Scientist: The target is the type IV secretion protein DotH from Alphaproteobacteria, possibly a single domain of it: MIRDYRRRVDESQKAAAMPPSGFRARPISDSVRMSLKSNQALQTLYTTPNTVSVMAFYDRTGKAWPIASFVVGRADSFQVYALQEGSNQIAVTPLVTHGYSNLIISLVEEDRPIVINLETSDTKTHFRRDITVEGYGPNAAVSPTEVSVKEPPSNGTMMAFAQGADLPRSAIKLRTSDSNVEAWLLDGAYYLRTSDTYTSPSPQAMLTGPGGVHAVKIKPSPVVLISRNGTISRVRISQ

The starting nanobody, numbered sequentially along its chain, is: DVQLQASGGGSVQAGGSLRLSCVASQNILDFNTMGWYRQVPGSQRERVALIALFFTFYAGSVEGRFTISRDNAKNSIYLQMNNLKPEDSAVYYCRAKSGGEYWGQGTQVTVSS

All structures and binding effects here are computed estimates, untested by experiment.

What happens with the binder replacements A52K in CDR2 and R95W in CDR3?

Colleague: The starting design has no reliable placement on the target, so neither old residue has contacts to describe. The pair is expected to hurt. The variant cannot be placed reliably either, and the two effects cannot be separated.

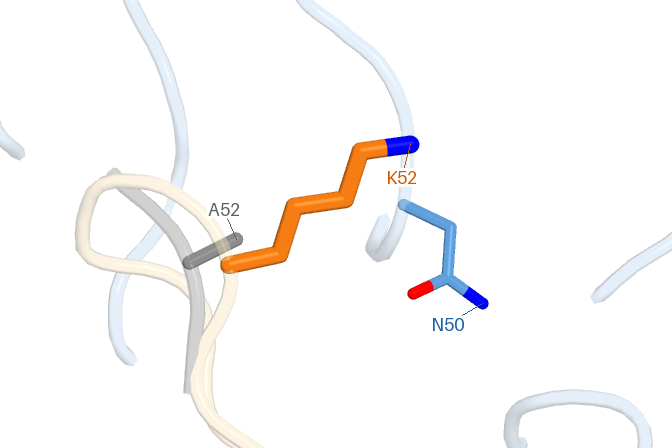
A52K is shown near target N50, with the old side chain gray, the new one orange and target residues blue. Throughout, dashed lines are the polar contacts of just the one model drawn; the text goes by what most predictions agree on, which may be fewer bonds.

Scientist: What about A52S alone, which only adds a hydroxyl to the alanine?

Colleague: Computed binding goes down relative to the start. The binder's position stays uncertain, so contacts offer no explanation.

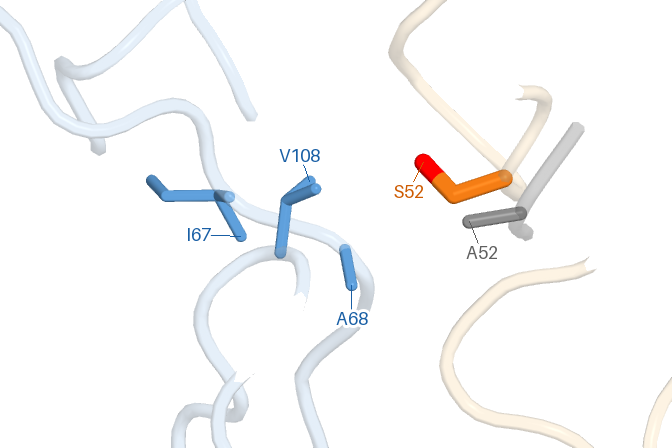
A52S is shown with target I67, A68 and V108.

Scientist: In CDR1, how does T33R fare, trading a short polar side chain for a long, positive one?

Colleague: The predicted effect is negative. With no dependable geometry before or after, I cannot say what the arginine meets.

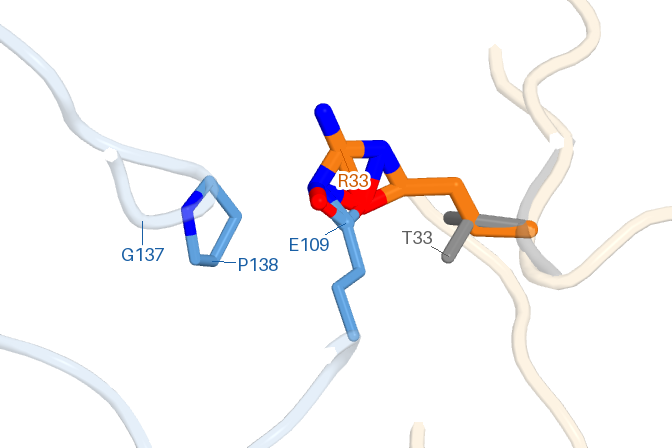
T33R appears beside target E109, G137 and P138.

Scientist: And an aromatic ring there, with T33Y?

Colleague: That variant is also less likely to bind than the start, by the model. Tyrosine keeps a hydroxyl on a much bulkier frame, but its partners are unresolved.

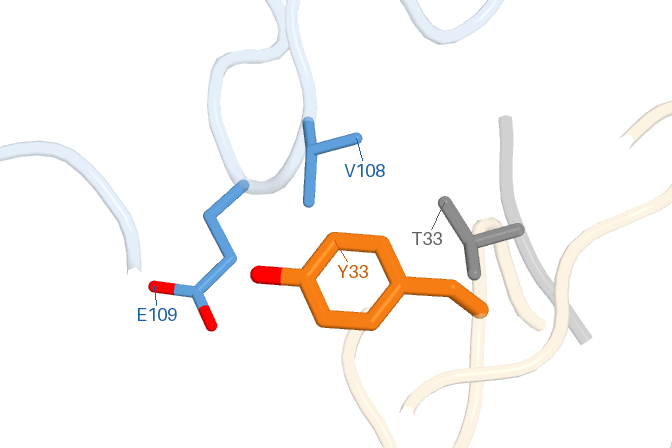
T33Y is drawn with target V108 and E109.

Scientist: Suppose N32D in CDR1 is paired with L53F in CDR2?

Colleague: Together they are expected to hurt. One adds negative charge and the other aromatic bulk, and the complex is too uncertain to implicate either.

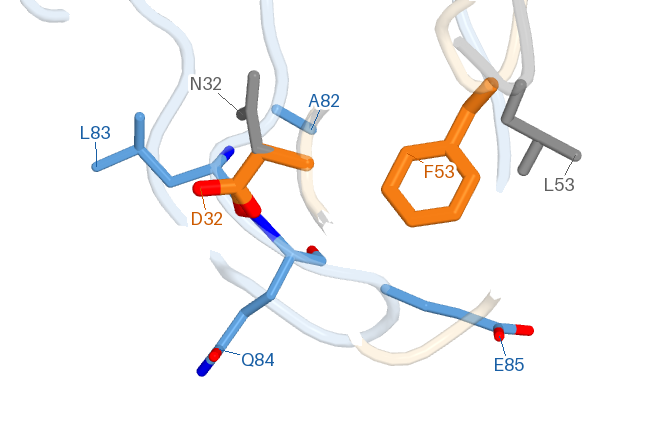
N32D and L53F are shown with target A82, L83, Q84 and E85.

Scientist: What does an acid do in place of the threonine, as T33D?

Colleague: Computed binding goes down, again without a settled placement. Positive, aromatic and negative replacements all fall below threonine, which may mean its small, neutral, branched side chain suits this position.

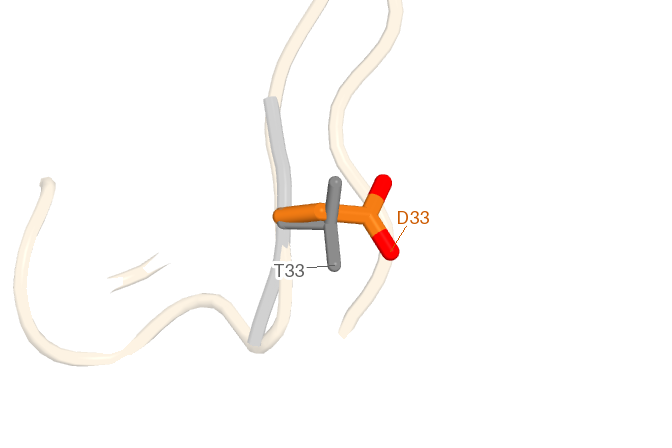
T33D is shown with no target residue near enough to draw.

Scientist: How about N32L, swapping an amide for a hydrocarbon of similar size?

Colleague: The predicted effect is negative, so the start remains the working design. Leucine cannot form side-chain hydrogen bonds, but no trustworthy contacts show whether that is the cause.

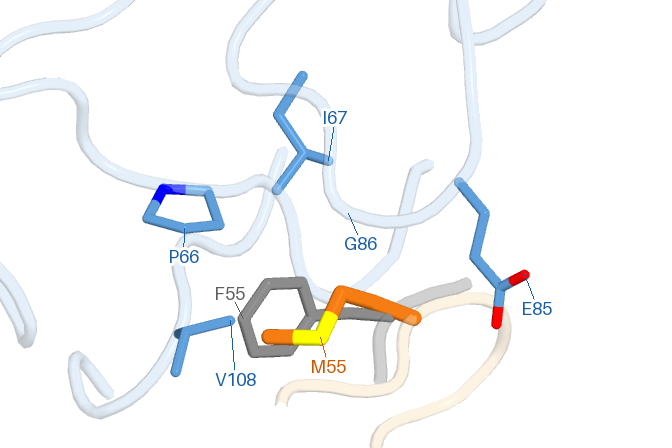
F55M, a separate binder replacement, is shown with target P66, I67, E85, G86 and V108.

Scientist: That separate replacement, F55M in CDR2, comes with S98N in CDR3. How does the pair compare with the start, and with N32L?

Colleague: Like N32L, it is less likely to bind than the start, by the model. A flexible chain replaces a ring and an amide replaces a hydroxyl, but the binder still lacks a clear position, leaving the result unexplained.

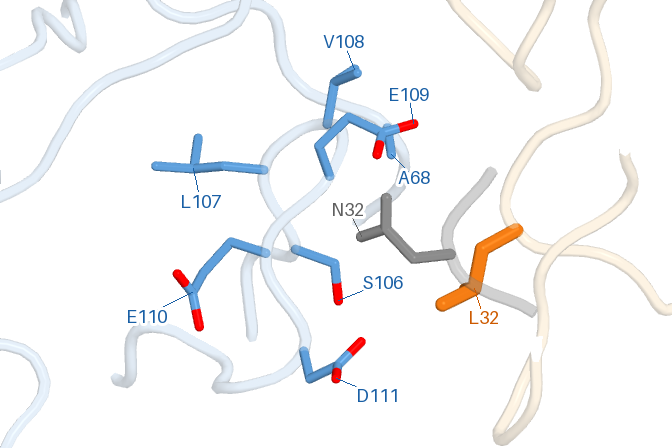
N32L is shown with target A68 and the stretch from S106 to D111.

Scientist: What follows from F54L in CDR2?

Colleague: The phenylalanine has no contacts that can be trusted. With leucine, computed binding goes up sharply, and this becomes the working design. The binder now takes a defined position, with L54 resting against target strand residues A68, S69 and F70. Its backbone also hydrogen bonds to the backbones of target A68 and G86. Leucine is still hydrophobic but smaller than phenylalanine, so it probably fits better where the main chains come close.

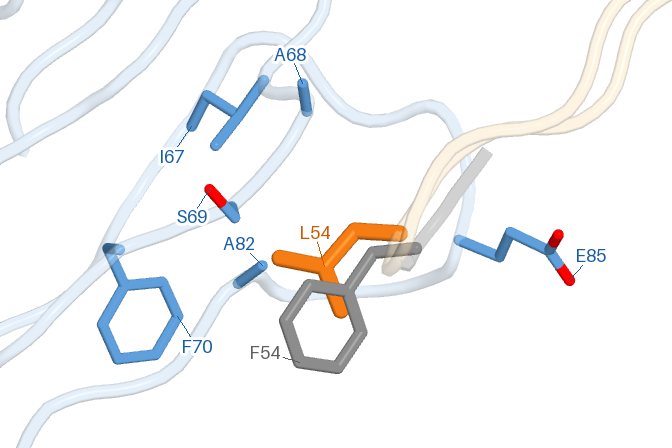
F54L is shown among target I67, A68, S69, F70, A82 and E85.

Scientist: On that background, what about L53Q in CDR2 with K97R in CDR3?

Colleague: Binder L53 has a backbone hydrogen bond to target A68 and lies against S69, while binder K97 contacts target E109 and forms a salt bridge with D111. The pair is expected to help, and both replacements enter the working design.

Q53 keeps the leucine's contacts. R97 keeps the lysine's and adds a hydrogen bond to the backbone of target E109. The binder also shifts, and its G100 backbone gains a hydrogen bond to target D111. Arginine's broad, positive tip offers several donors, which plausibly suits this acidic loop, though neither replacement can be credited alone.

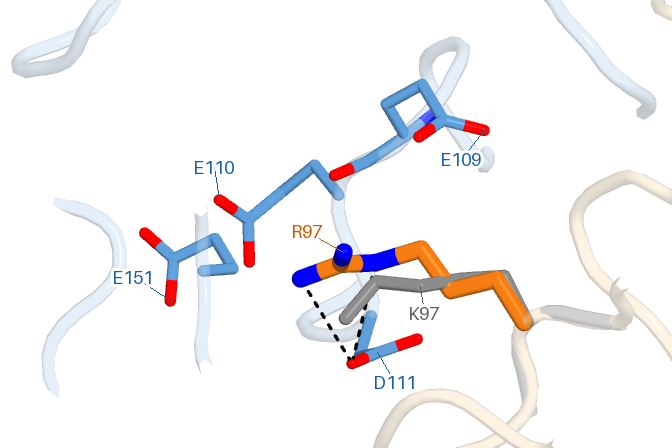
K97R is drawn with target E109, E110, D111 and E151.

Scientist: What if position 53 then becomes threonine, Q53T?

Colleague: The glutamine touches target S69 and bonds backbone to backbone with A68. The predicted effect is negative, so Q53 stays. Threonine makes the same contacts, so they do not account for the difference.

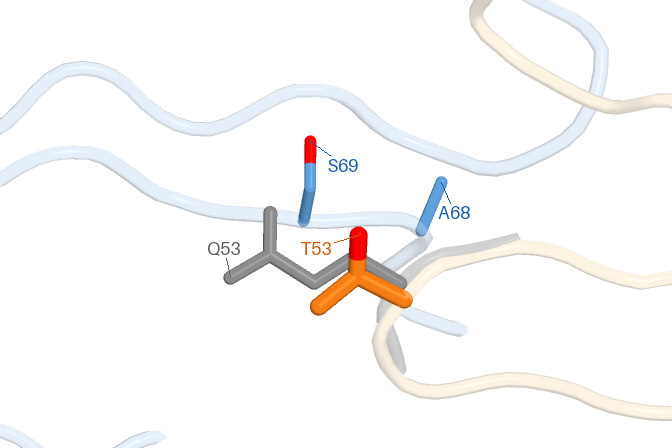
Q53T appears next to target A68 and S69.

Scientist: And F55Y, adding a hydroxyl to that CDR2 ring?

Colleague: The phenylalanine sits against target P66 and V108. The variant is more likely to bind, by the model, and Y55 joins the working design. Tyrosine meets the same nonpolar loop residues, with no new hydrogen bond to explain the gain. Its hydroxyl might suit a partly exposed edge, but that is conjecture.

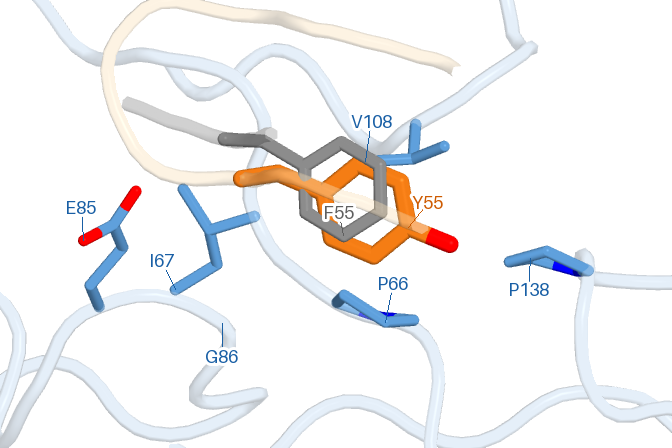
F55Y is shown with target P66, V108 and their neighbors.

Scientist: How do L50R and Y55V, both in CDR2, do together?

Colleague: Binder L50 only grazes target E109, while Y55 covers target P66 and V108. Computed binding goes down steeply, and neither replacement is kept. R50 merely brushes target V108, E109 and P138, forming no salt bridge, and V55 contacts target G86 instead of the ring's partners. Binder T33 and F57 pick up V108 and P66 respectively, but binder G100 loses its hydrogen bond to target D111. Valine may be too short to stand in for the ring, although the arginine could share the blame.

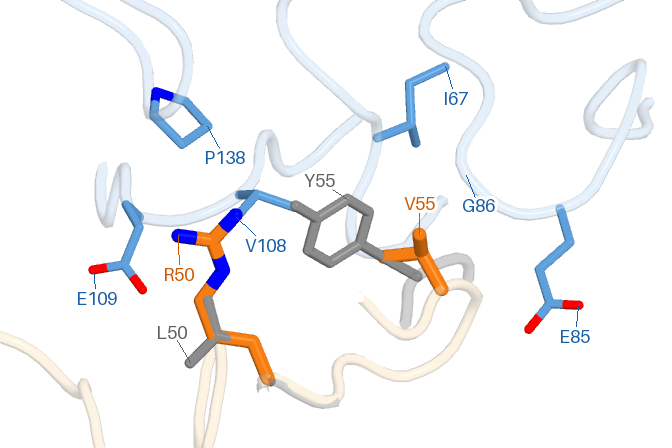
Y55V and L50R are shown with target G86, V108, E109, P138 and nearby residues.

Scientist: What happens when F57G removes a CDR2 side chain entirely?

Colleague: In the working design, F57 has no consistent contact with the target. Computed binding is about unchanged, and F57 is retained. Glycine has no steady contact either, while elsewhere binder T33 meets target V108 and binder R47 forms a salt bridge with target E109. The ring seems to contribute little, and those added contacts bring no clear net gain.

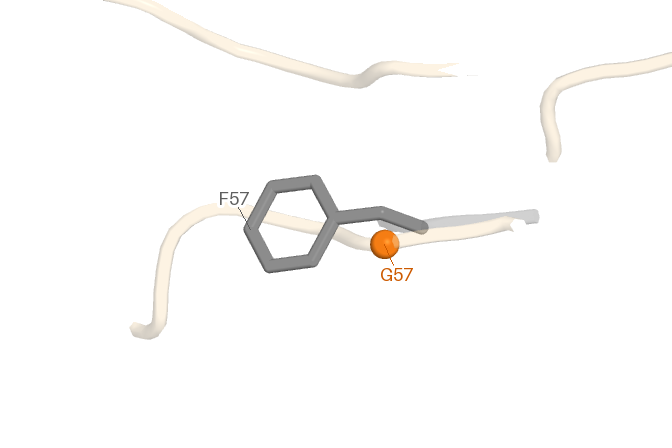
F57G is shown with no target residue within drawing range.

Scientist: What about restoring phenylalanine with L54F, now that its neighbors differ?

Colleague: The leucine nestles against target I67, A68, S69 and F70, with backbone hydrogen bonds to A68 and G86. Going back is expected to hurt, so L54 stays. Phenylalanine preserves those bonds and most of the packing but loses I67. Leucine is preferred in both backgrounds, which suggests that side-chain shape matters more here than hydrophobic bulk.

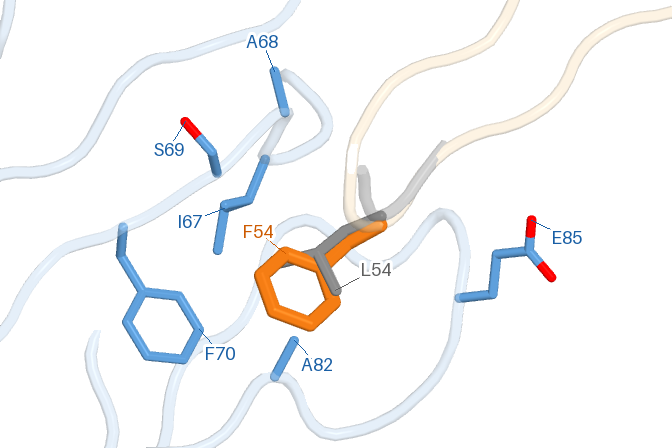
L54F is drawn among target I67, A68, S69, F70, A82 and E85.

Scientist: In CDR3, what is the effect of R97L with G100N?

Colleague: Binder R97 forms a salt bridge with target D111 and a hydrogen bond to the E109 backbone, and binder G100 bonds to D111 through its own backbone. The predicted effect is strongly negative, and the working design stands. L97 still lies against E109 and D111 but makes neither polar interaction, while N100 hardly reaches D111. Depriving an acidic loop of its charged and hydrogen-bonding partners is the likely cost, though each replacement's share is unknown.

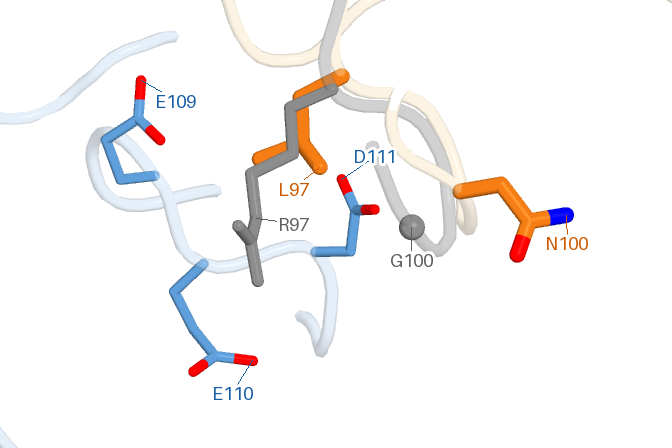
R97L and G100N appear with target E109, E110 and D111.

Scientist: And A52G combined with Y55F in CDR2?

Colleague: Binder A52 touches target A68, and Y55 rests on target P66 and V108. This variant is far less likely to bind, by the model, and it can no longer be placed reliably. The earlier working design with F55 has a defined position and differs only in having A52, which points toward the glycine. Losing the methyl group may remove packing and loosen the loop.

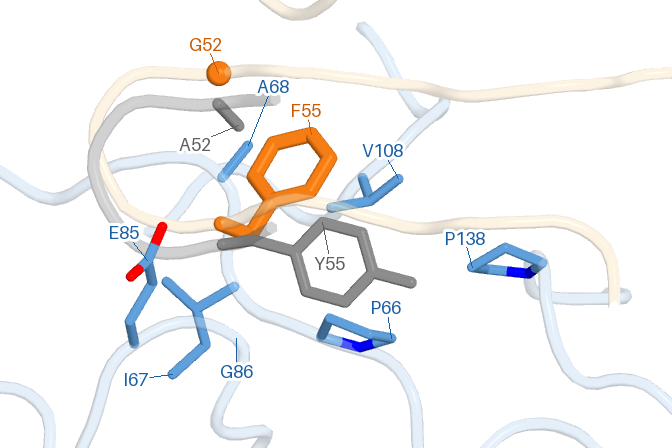
Y55F and A52G are shown with target P66, A68, V108 and surrounding residues.

Scientist: Which design comes out best overall?

Colleague: The one carrying L53Q, F54L, F55Y and K97R. Its computed binding is far above that of the start, with moderate confidence in the modeled interface. Its sequence is: DVQLQASGGGSVQAGGSLRLSCVASQNILDFNTMGWYRQVPGSQRERVALIAQLYTFYAGSVEGRFTISRDNAKNSIYLQMNNLKPEDSAVYYCRARSGGEYWGQGTQVTVSS

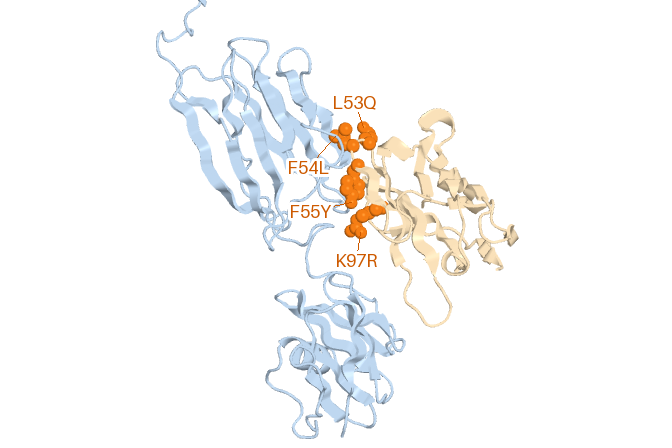
The final complex is shown with the target pale blue, the binder pale orange and side chains that differ from the start as orange spheres.

Scientist: So what does this target want from a binder?

Colleague: The predictions favor a CDR2 that fits closely along the target strand from A68 to F70, held by backbone hydrogen bonds from binder positions 53 and 54. They prefer a small alanine at 52, glutamine over threonine at 53, leucine over phenylalanine at 54, and tyrosine at 55 to cover target P66 and V108.

They also favor polar and positive partners for the target's acidic loop, E109 to D111. Binder R95 forms a salt bridge with E109 and binder R97 with D111, while the backbones of binder G99 and G100 hydrogen bond to D111. From CDR1, N32 bonds to the backbone of target L107, E109 and E110, and T33 to target E109. Those contacts may explain why replacements at 32 and 33 fare poorly, though those variants all come from the uncertainly placed start.

The predictions argue against extra bulk at 54 and against charged or aromatic residues at 33. On the evidence of paired replacements, they also disfavor glycine at 52, losing the ring at 55 and making either CDR3 arginine hydrophobic.